Target, a DMP19 family protein from Luteimonas: MDRQSSDFDFVESLYLRGLAGRADKDLSSLPAPVRAVVTAWWAKGVIDNGGFSYLYGFPVEIDDIESAFREVGADSAANACVNYKLIVSSGRLLGSTSTGVSFKNDDLKGARLEILEECDQTIWGDENFDSLVADYIRSHWDDFSAFG

Starting binder, a nanobody of 126 residues: EVQLVESGGGLVQAGDSLRLSCTASGRSLHGRPRAWFRQAPGKEREFVSVIDPVIGKTDYADSVRGRFSISADSAKNTVYLQMNSLKPEDTAVYYCAVLKRGSSFDYYDPDSIEHWGQGTQVTVSS

The predicted pose of the binder on its target:
């Protein structure tokens, strides 16, 4: 059992006690560190289950997800968000986020698909994510203790 | 190592209810979608229901919609299938399953399943 498993249990227990189900709601009443963790933990779970395209239909913006990943120190995950945004803004993905996207130029289509797959793989392969979030919570414990 | 343990099966009469449980052990299963499949004698495994506990999304096979209800207790890493108004055609071995990472769009397909439970028998007599 590695550090990631222990850190996962710490974050998930705290998250389930008072933070779960809030990521697509009004977070304005929460301290900024708490908002970052709610958004980051939720987004990691969504992307783990169905990739970036699974975010489609939720009112959580990719910019907010990127910022939450940056805040908790998950820079690889945040960079995947930047790359995902580039693909969405340069073309349309069927079934992706709140904007419909379709690729019309076959000469560029393969490279865009590869980048999308790499974005998912970056999130799925982030072996440090759980520890980064756990360390972030510990360093901001005053903001989280009401949920502990 | 991942283990899925089903419980709650049994013999009941038509019209009765049962509640199946599936508890996952193993650190990597939290938040991952869980599905129920079933297999009647001489038939292929068929999709019954799925839940993604991260987003709270559920779906059901048409044959059970309105009668079965899936729910999750993420703190216990457990998924439940409440089966109401049971019919003899619901007789089957019920399998808990966890989906492969990234496979939430293809939950109805057994090839999207990473791990299967051992199964629990449900028998509904007329």
């Amino acid at each position: 059992m590695d550090r990631q498993s222990s850190d996962f249990d710490f974050v998930e227990s705290l998250y389930l006690r008072g933070l779960a189900g809030r990521a697509d709601k009004d977070l304005s009443s929460l301290p900024a560190p708490v908002r970052a963790v709610v958004t980051a933990w939720w987004a990691k779970g969504v992307i783990d289950n169905g990739g970036f395209s699974y975010l489609y239909g939720f009112p959580v913006e990719i910019d907010d997800i990127e910022s939450a990943f940056r805040e908790v120190g998950a820079d690889s995950a945040a960079n995947a968000c930047v790359n995902y945004k580039l693909i969405v803004s340069s073309g349309r993905l069927l079934g992706s986020t709140s904007t419909g996207v379709s690729f019309k130029n076959d000469d560029l289509k393969g490279a865009r698909l590869e980048i999308l797959e790499e974005c998912d793989q970056t999130i799925w392969g982030d072996e440090n994510f759980d520890s980064l979030v756990a360390d972030y919570i510990r360093s901001h414990w005053d903001d989280f203790s009401a949920f502990g | 190592e991942v283990q899925l343990v089903e419980s709650g099966g049994g013999l009941v009469q038509a019209g009765d209810s049962l509640r199946l449980s599936c508890t996952a052990s193993g650190r990597s299963l939290h938040g991952r979608p869980r599905a129920w499949f079933r297999q009647a004698p001489g038939k292929e495994r068929e999709f019954v229901s799925v839940i993604d506990p991260v987003i709270g999304k559920t779906d059901y096979a048409d044959s059970v919609r309105g009668r079965f209800s899936i729910s999750a207790d993420s703190a216990k890493n457990t998924v439940y299938l409440q089966m109401n108004s049971l019919k003899p055609e619901d007789t089957a071995v019920y399998y808990c399953a966890v989906l492969k990472r990234g496979s939430s769009f293809d939950y109805y397909d057994p090839d999207s399943i990473e791990h299967w439970g051992q199964g629990t028998q449900v028998t509904v007599s007329s």

The site is mostly helical. It takes in the target's Phe8, Glu12 and Leu16, the stretch from Trp42 to Tyr54, and the nearby Phe58 and Trp124. The binder's CDR1 lies by target Phe8 and Asn49, CDR2 covers target Gly45, Val46, Tyr54 and Phe58, and CDR3 runs along target Asp48 and Asn49. All mutations are in the binder, which is numbered sequentially rather than by an antibody scheme. The structures and binding outcomes here all come from computation, and none has been measured.

Trial 1 makes R27T in CDR1, and predicted binding is far worse than that of the starting design. Binder Arg27 only grazes target Ser5 and Phe8, whereas threonine rests against Phe8. Binder His30 gains contacts, but Val54 leaves target Gly45 and Val46, and Ser103 loses its backbone hydrogen bond to target Asn49. These distant losses may outweigh the local gains.

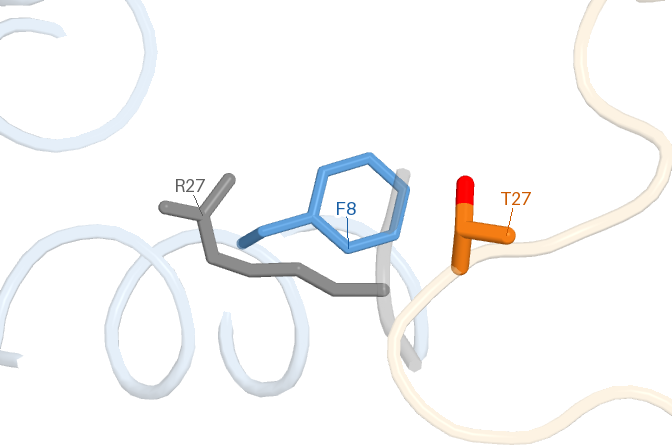
R27T beside target Phe8, with the old binder laid onto the new pose, the old side chain gray, the new one orange and target residues blue. Here and below, any dashes link polar atoms that lie close in one sampled model; the text goes by what most predictions agree on, which may be fewer bonds.

Trial 2 modifies the binder through D52Y, V54N and F105L, and its predicted affinity falls steeply. The mutations replace an aspartate that hydrogen bonds to target Asn49 and Tyr54, a valine lying against target Gly45 and Val46, and a phenylalanine touching target Ser53 and Tyr54. The complex cannot be modelled reliably, so the new contacts are unknown.

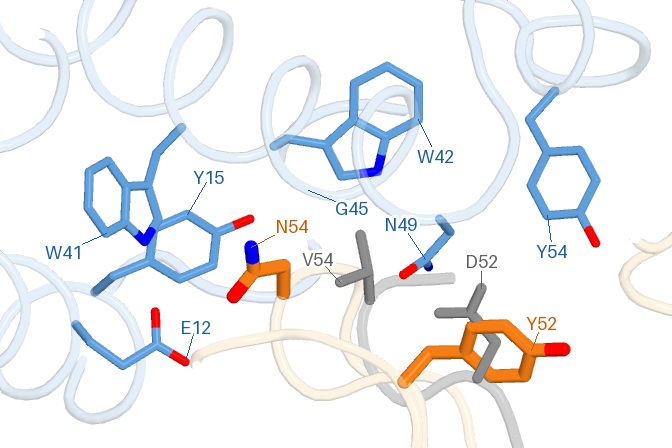
D52Y and V54N among target Trp41, Trp42, Gly45, Asn49 and Tyr54.

In trial 3, R27S and I55M are predicted to make the binder far less potent at binding the target. Binder Ser27 forms a backbone hydrogen bond to target Ser5, and Met55 keeps the isoleucine's contacts with target Tyr54 and Phe58. However, the pose shifts, and binder Ser103 again loses its bond to target Asn49, as it does when Arg27 alone is replaced.

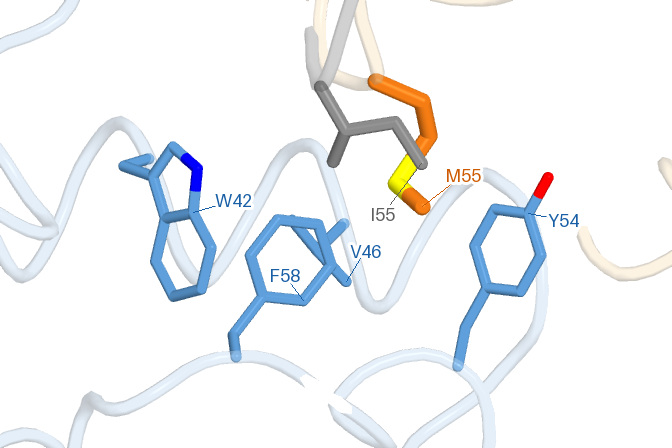
I55M near target Trp42, Val46, Tyr54 and Phe58.

Trial 4 brings D52N and V54L to CDR2, and modelled binding is much worse than that of the working design, still the starting sequence. The changes are mild, removing a charge and lengthening a hydrophobic side chain, yet no dependable pose emerges. Binder Asp52 may need its carboxylate to bond with target Asn49 and Tyr54, or space beside target Gly45 may be tight. The paired mutations cannot separate these possibilities.

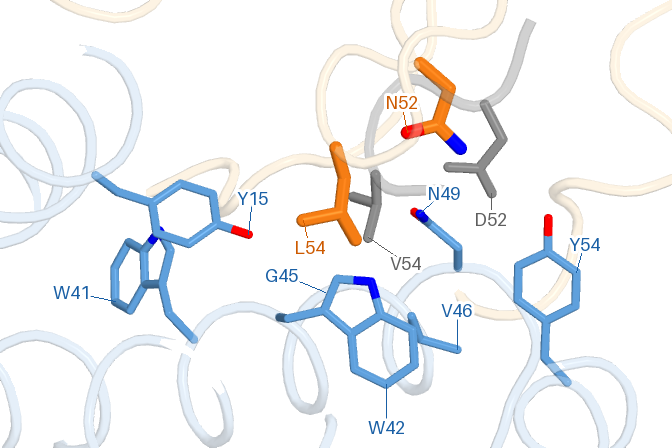
D52N and V54L near target Trp42, Gly45, Val46, Asn49 and Tyr54.

Trial 5 introduces P33M in CDR1, and predicted affinity rises. Methionine keeps the proline's contact with target Asn49 and adds a backbone hydrogen bond to it. Proline has no backbone NH to donate, so freeing that group is a plausible reason for the gain. Binder His30 also picks up target Trp41 and Lys44. P33M enters the working design.

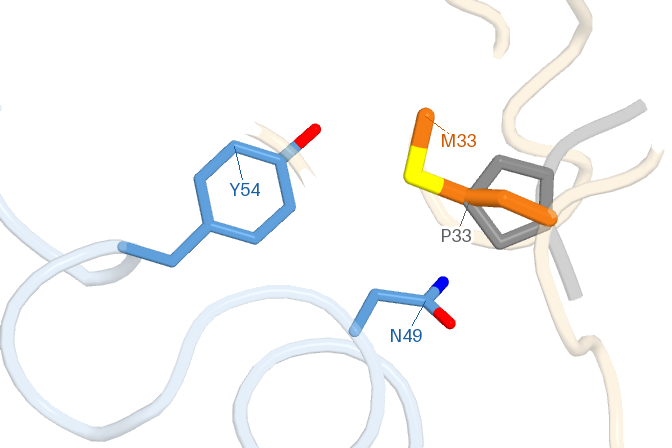
P33M beside target Asn49 and Tyr54.

In trial 6, H30S and S104G are expected to make the binder more potent. Binder His30 touches target Phe8, Trp41 and Lys44 and hydrogen bonds to target Asp130. The smaller serine stays with Phe8 and reaches target Glu12, whose carboxylate is a natural partner for a hydroxyl. In CDR3, Gly104 gives up the serine's side-chain contacts with target Asn49 and Tyr54 but holds the backbone bond to Asn49. Either mutation could be responsible, and both are carried forward.

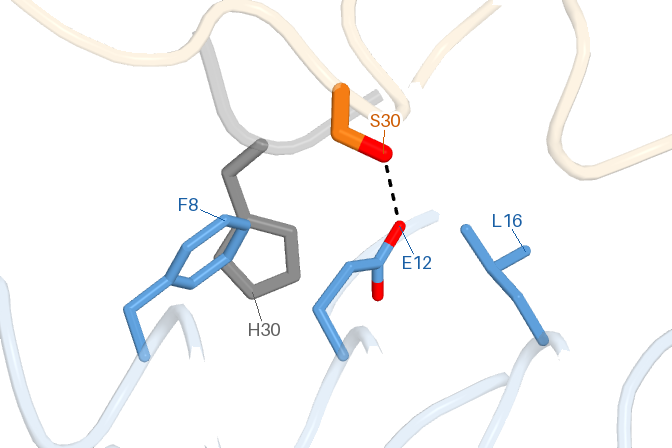
H30S near target Phe8, Glu12 and Leu16, with the old binder laid onto the new pose.

After R32N and F105H in trial 7, predicted binding is on par with that of the working design. Binder residue 32 only brushes target Asn49, before and after. His105 keeps an aromatic ring against target Tyr54 and forms hydrogen bonds to target Ser53 and the Gly50 backbone. These bonds may merely repay the cost of taking polar groups out of water. Neither mutation is kept.

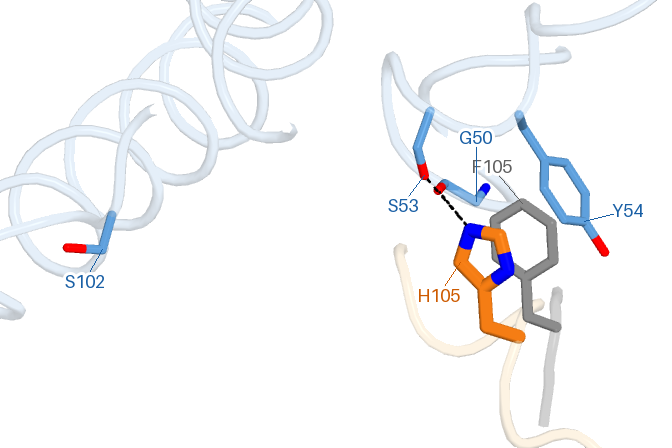
F105H near target Gly50, Ser53, Tyr54 and Ser102.

Trial 8 alters CDR3 through R101Y and G102K, and computed affinity drops sharply. Tyrosine retains the arginine's contacts with target Asp48 and Trp124, adds target Met1, and removes a positive charge from beside target Lys44. Binder Lys102 preserves the backbone bonds to target Asp48 and Asn49 and forms a salt bridge with target Asp120. Apart from binder Ser28 leaving target Phe8, the contacts look favorable and do not explain so large a drop.

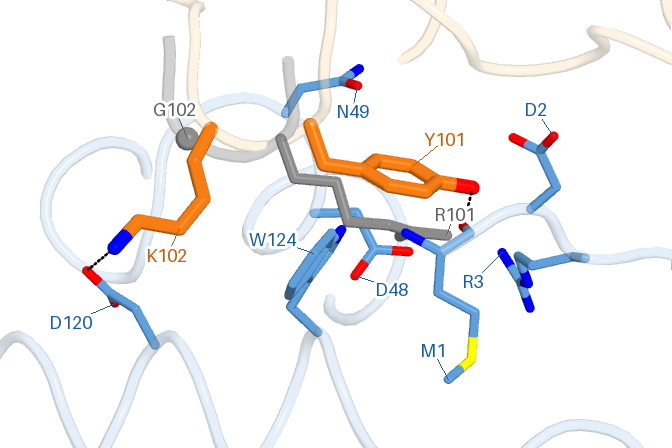
R101Y and G102K with target Met1, Asp48, Asn49, Asp120 and Trp124.

In trial 9, I55V, R101K and F105I leave the binder about equally potent in prediction. Binder Lys101 forms a salt bridge with target Asp48 and a hydrogen bond to the target's Trp124 backbone. Meanwhile, binder Val55 keeps target Phe58 but loses target Tyr54, Ile105 makes no lasting contact, and Val54 leaves target Val46. The polar gains and hydrophobic losses may cancel. The working design is unchanged.

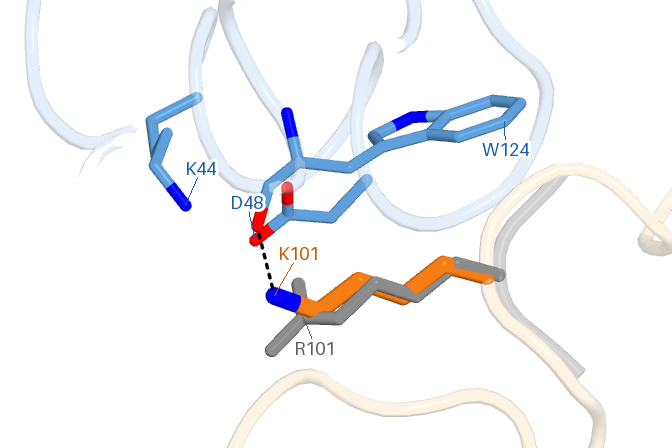
R101K among target Lys44, Asp48 and Trp124.

With S28D, S30F and G31T in trial 10, predicted binding is worse than that of the working design. Binder Asp28 largely loses the serine's contact with target Phe8. Phe30 touches target Phe8 and Glu12 but cannot hydrogen bond to the glutamate, while Thr31 keeps the backbone bond to target Asn49. Trading a hydroxyl for a nonpolar ring beside an acid is one likely cost, though it is not tested alone.

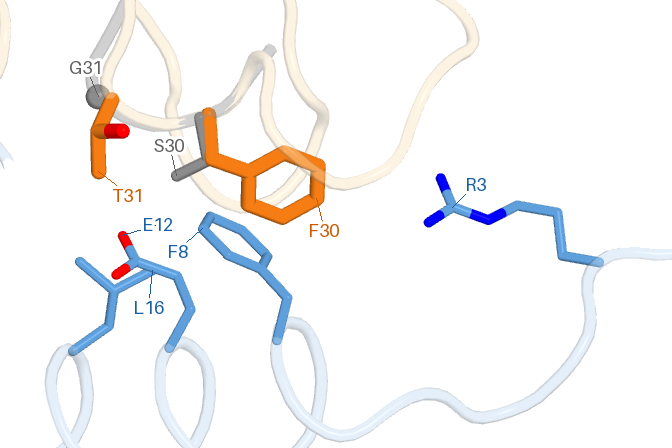
S30F and G31T near target Arg3, Phe8, Glu12 and Leu16.

Trial 11 makes S28Y and R101Y, and the expected affinity falls. Binder Tyr28 lies against target Phe8 as the serine does, and Tyr101 still touches target Asp48 and Trp124, so the larger rings find no new partners. Both designs with Tyr101 fare poorly, which suggests that a positive charge near target Asp48 is worth having despite the neighboring Lys44. Each also carries a second mutation, however.

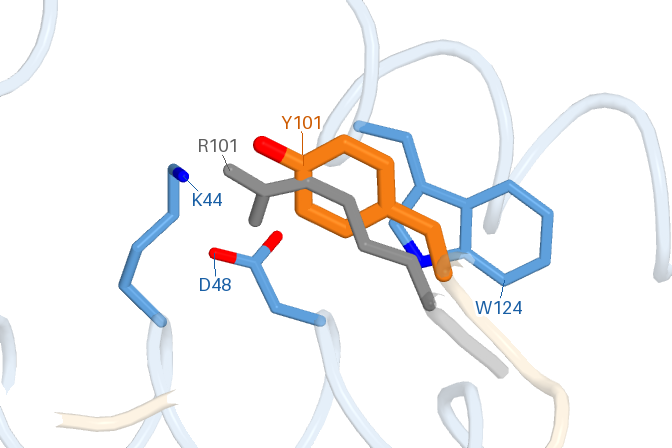
R101Y among target Lys44, Asp48 and Trp124.

In trial 12, I55V, R101K and Y107G are predicted to make the binder more potent. Binder Lys101 again bonds to target Asp48 and the Trp124 backbone. Val55 trades target Tyr54 for Trp42 while keeping Phe58, and binder Asp52 gains contact with Tyr54. Binder residue 107 has no lasting target contact in either form. This trial differs from trial 9 only in retaining Phe105 and introducing Gly107, so the ring against target Tyr54, an indirect effect on CDR3 shape, or both may account for the difference. All three mutations join the working design.

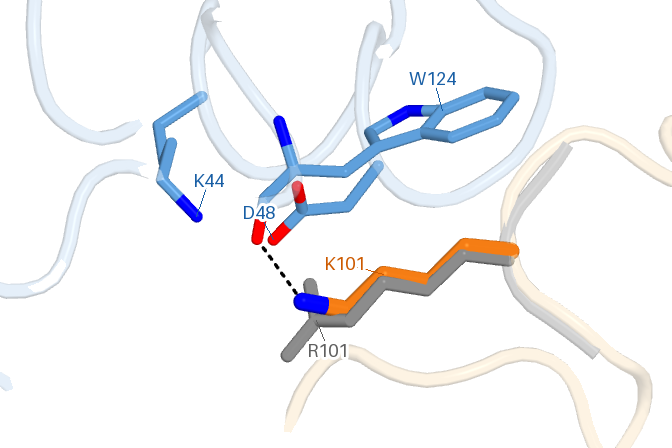
R101K with target Lys44, Asp48 and Trp124.

After G102L in trial 13, modelled binding is worse than that of the working design. Binder Gly102 hydrogen bonds through its backbone to target Asp48 and Asn49, whereas leucine only skims the site. Binder Ser103 and Gly104 lose their backbone bonds to Asn49 as well, and a new bond from Ser103 to target Asp120 does not compensate. The loop probably sits best with no side chain at 102.

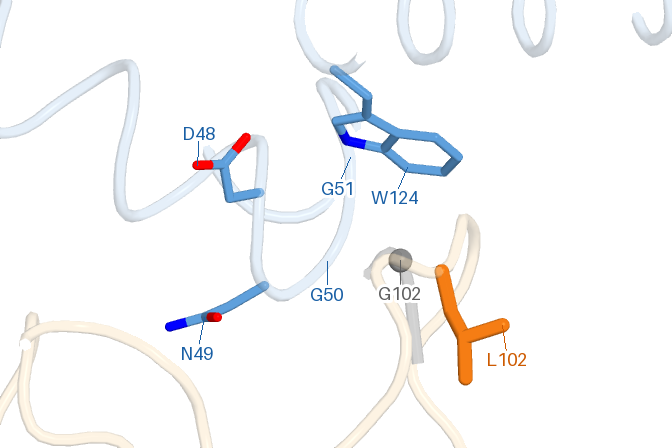
G102L near target Asp48, Asn49, Gly50, Gly51 and Trp124.

Trial 14 changes the binder through R27I, S103T and F105P, and predicted affinity falls a long way. Binder residue 27 has no persistent contact before or after, Thr103 keeps the backbone bond to target Asn49, and Pro105 still touches target Tyr54. The contacts do not account for the loss. Proline may strain CDR3, and every design lacking Arg27 does badly, hinting that the arginine supports the binder's own conformation.

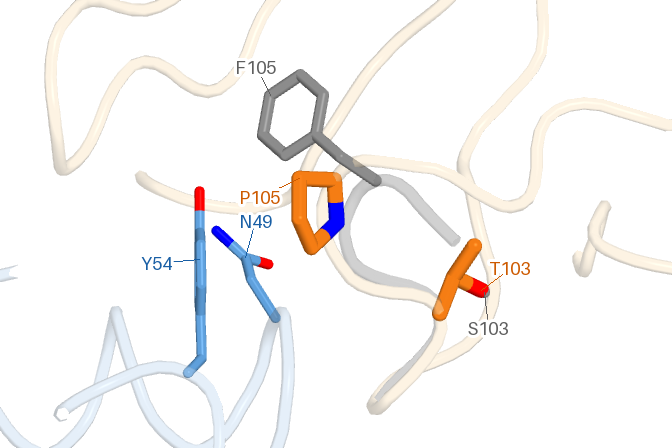
S103T and F105P beside target Asn49 and Tyr54.

In trial 15, G102S is expected to leave the binder less potent. The backbone bonds of binder residue 102 move from target Asp48 and Asn49 to Gly50 and Gly51, and binder Ser103 and Gly104 again lose their bonds to Asn49. Even a small side chain can evidently upset this pairing. Lysine preserves the bonds in trial 8, so side chains do not always break them, but no design with a replacement for Gly102 matches its parent.

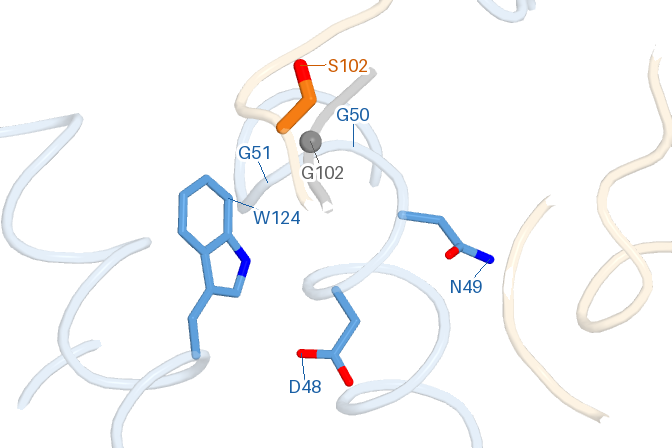
G102S near target Asp48, Asn49, Gly50, Gly51 and Trp124.

The best design is that of trial 12, carrying H30S, P33M, I55V, R101K, S104G and Y107G. Its interface is modelled with confidence, and its predicted binding is far better than at the start.

Final sequence: EVQLVESGGGLVQAGDSLRLSCTASGRSLSGRMRAWFRQAPGKEREFVSVIDPVVGKTDYADSVRGRFSISADSAKNTVYLQMNSLKPEDTAVYYCAVLKKGSGFDGYDPDSIEHWGQGTQVTVSS

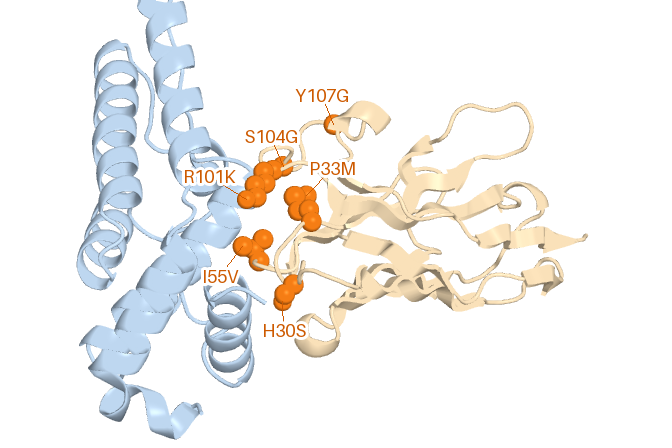
The whole final complex, with the target pale blue, the binder pale orange and the side chains that differ from the start as orange spheres.

The predictions favor a binder that surrounds target Asn49 with hydrogen bonds, from the backbone at binder positions 31, 33 and 102 to 104, and from Asp52, which also holds target Tyr54. That calls for glycine at 102 and methionine rather than proline at 33. The best design also offers a small hydroxyl at 30 to target Glu12, a lysine at 101 to target Asp48, compact valines at 54 and 55 to target Gly45, Trp42 and Phe58, and an aromatic ring at 105 to target Tyr54. These side-chain preferences are less certain, since none is tested alone.

The predictions argue against replacing binder Arg27 despite its slight contact, changing Asp52 and Val54 together, or adding any side chain at 102, and more tentatively against tyrosine at 101. They favor keeping the CDR3 backbone paired with target Asn49 over collecting extra contacts at the edge of the site.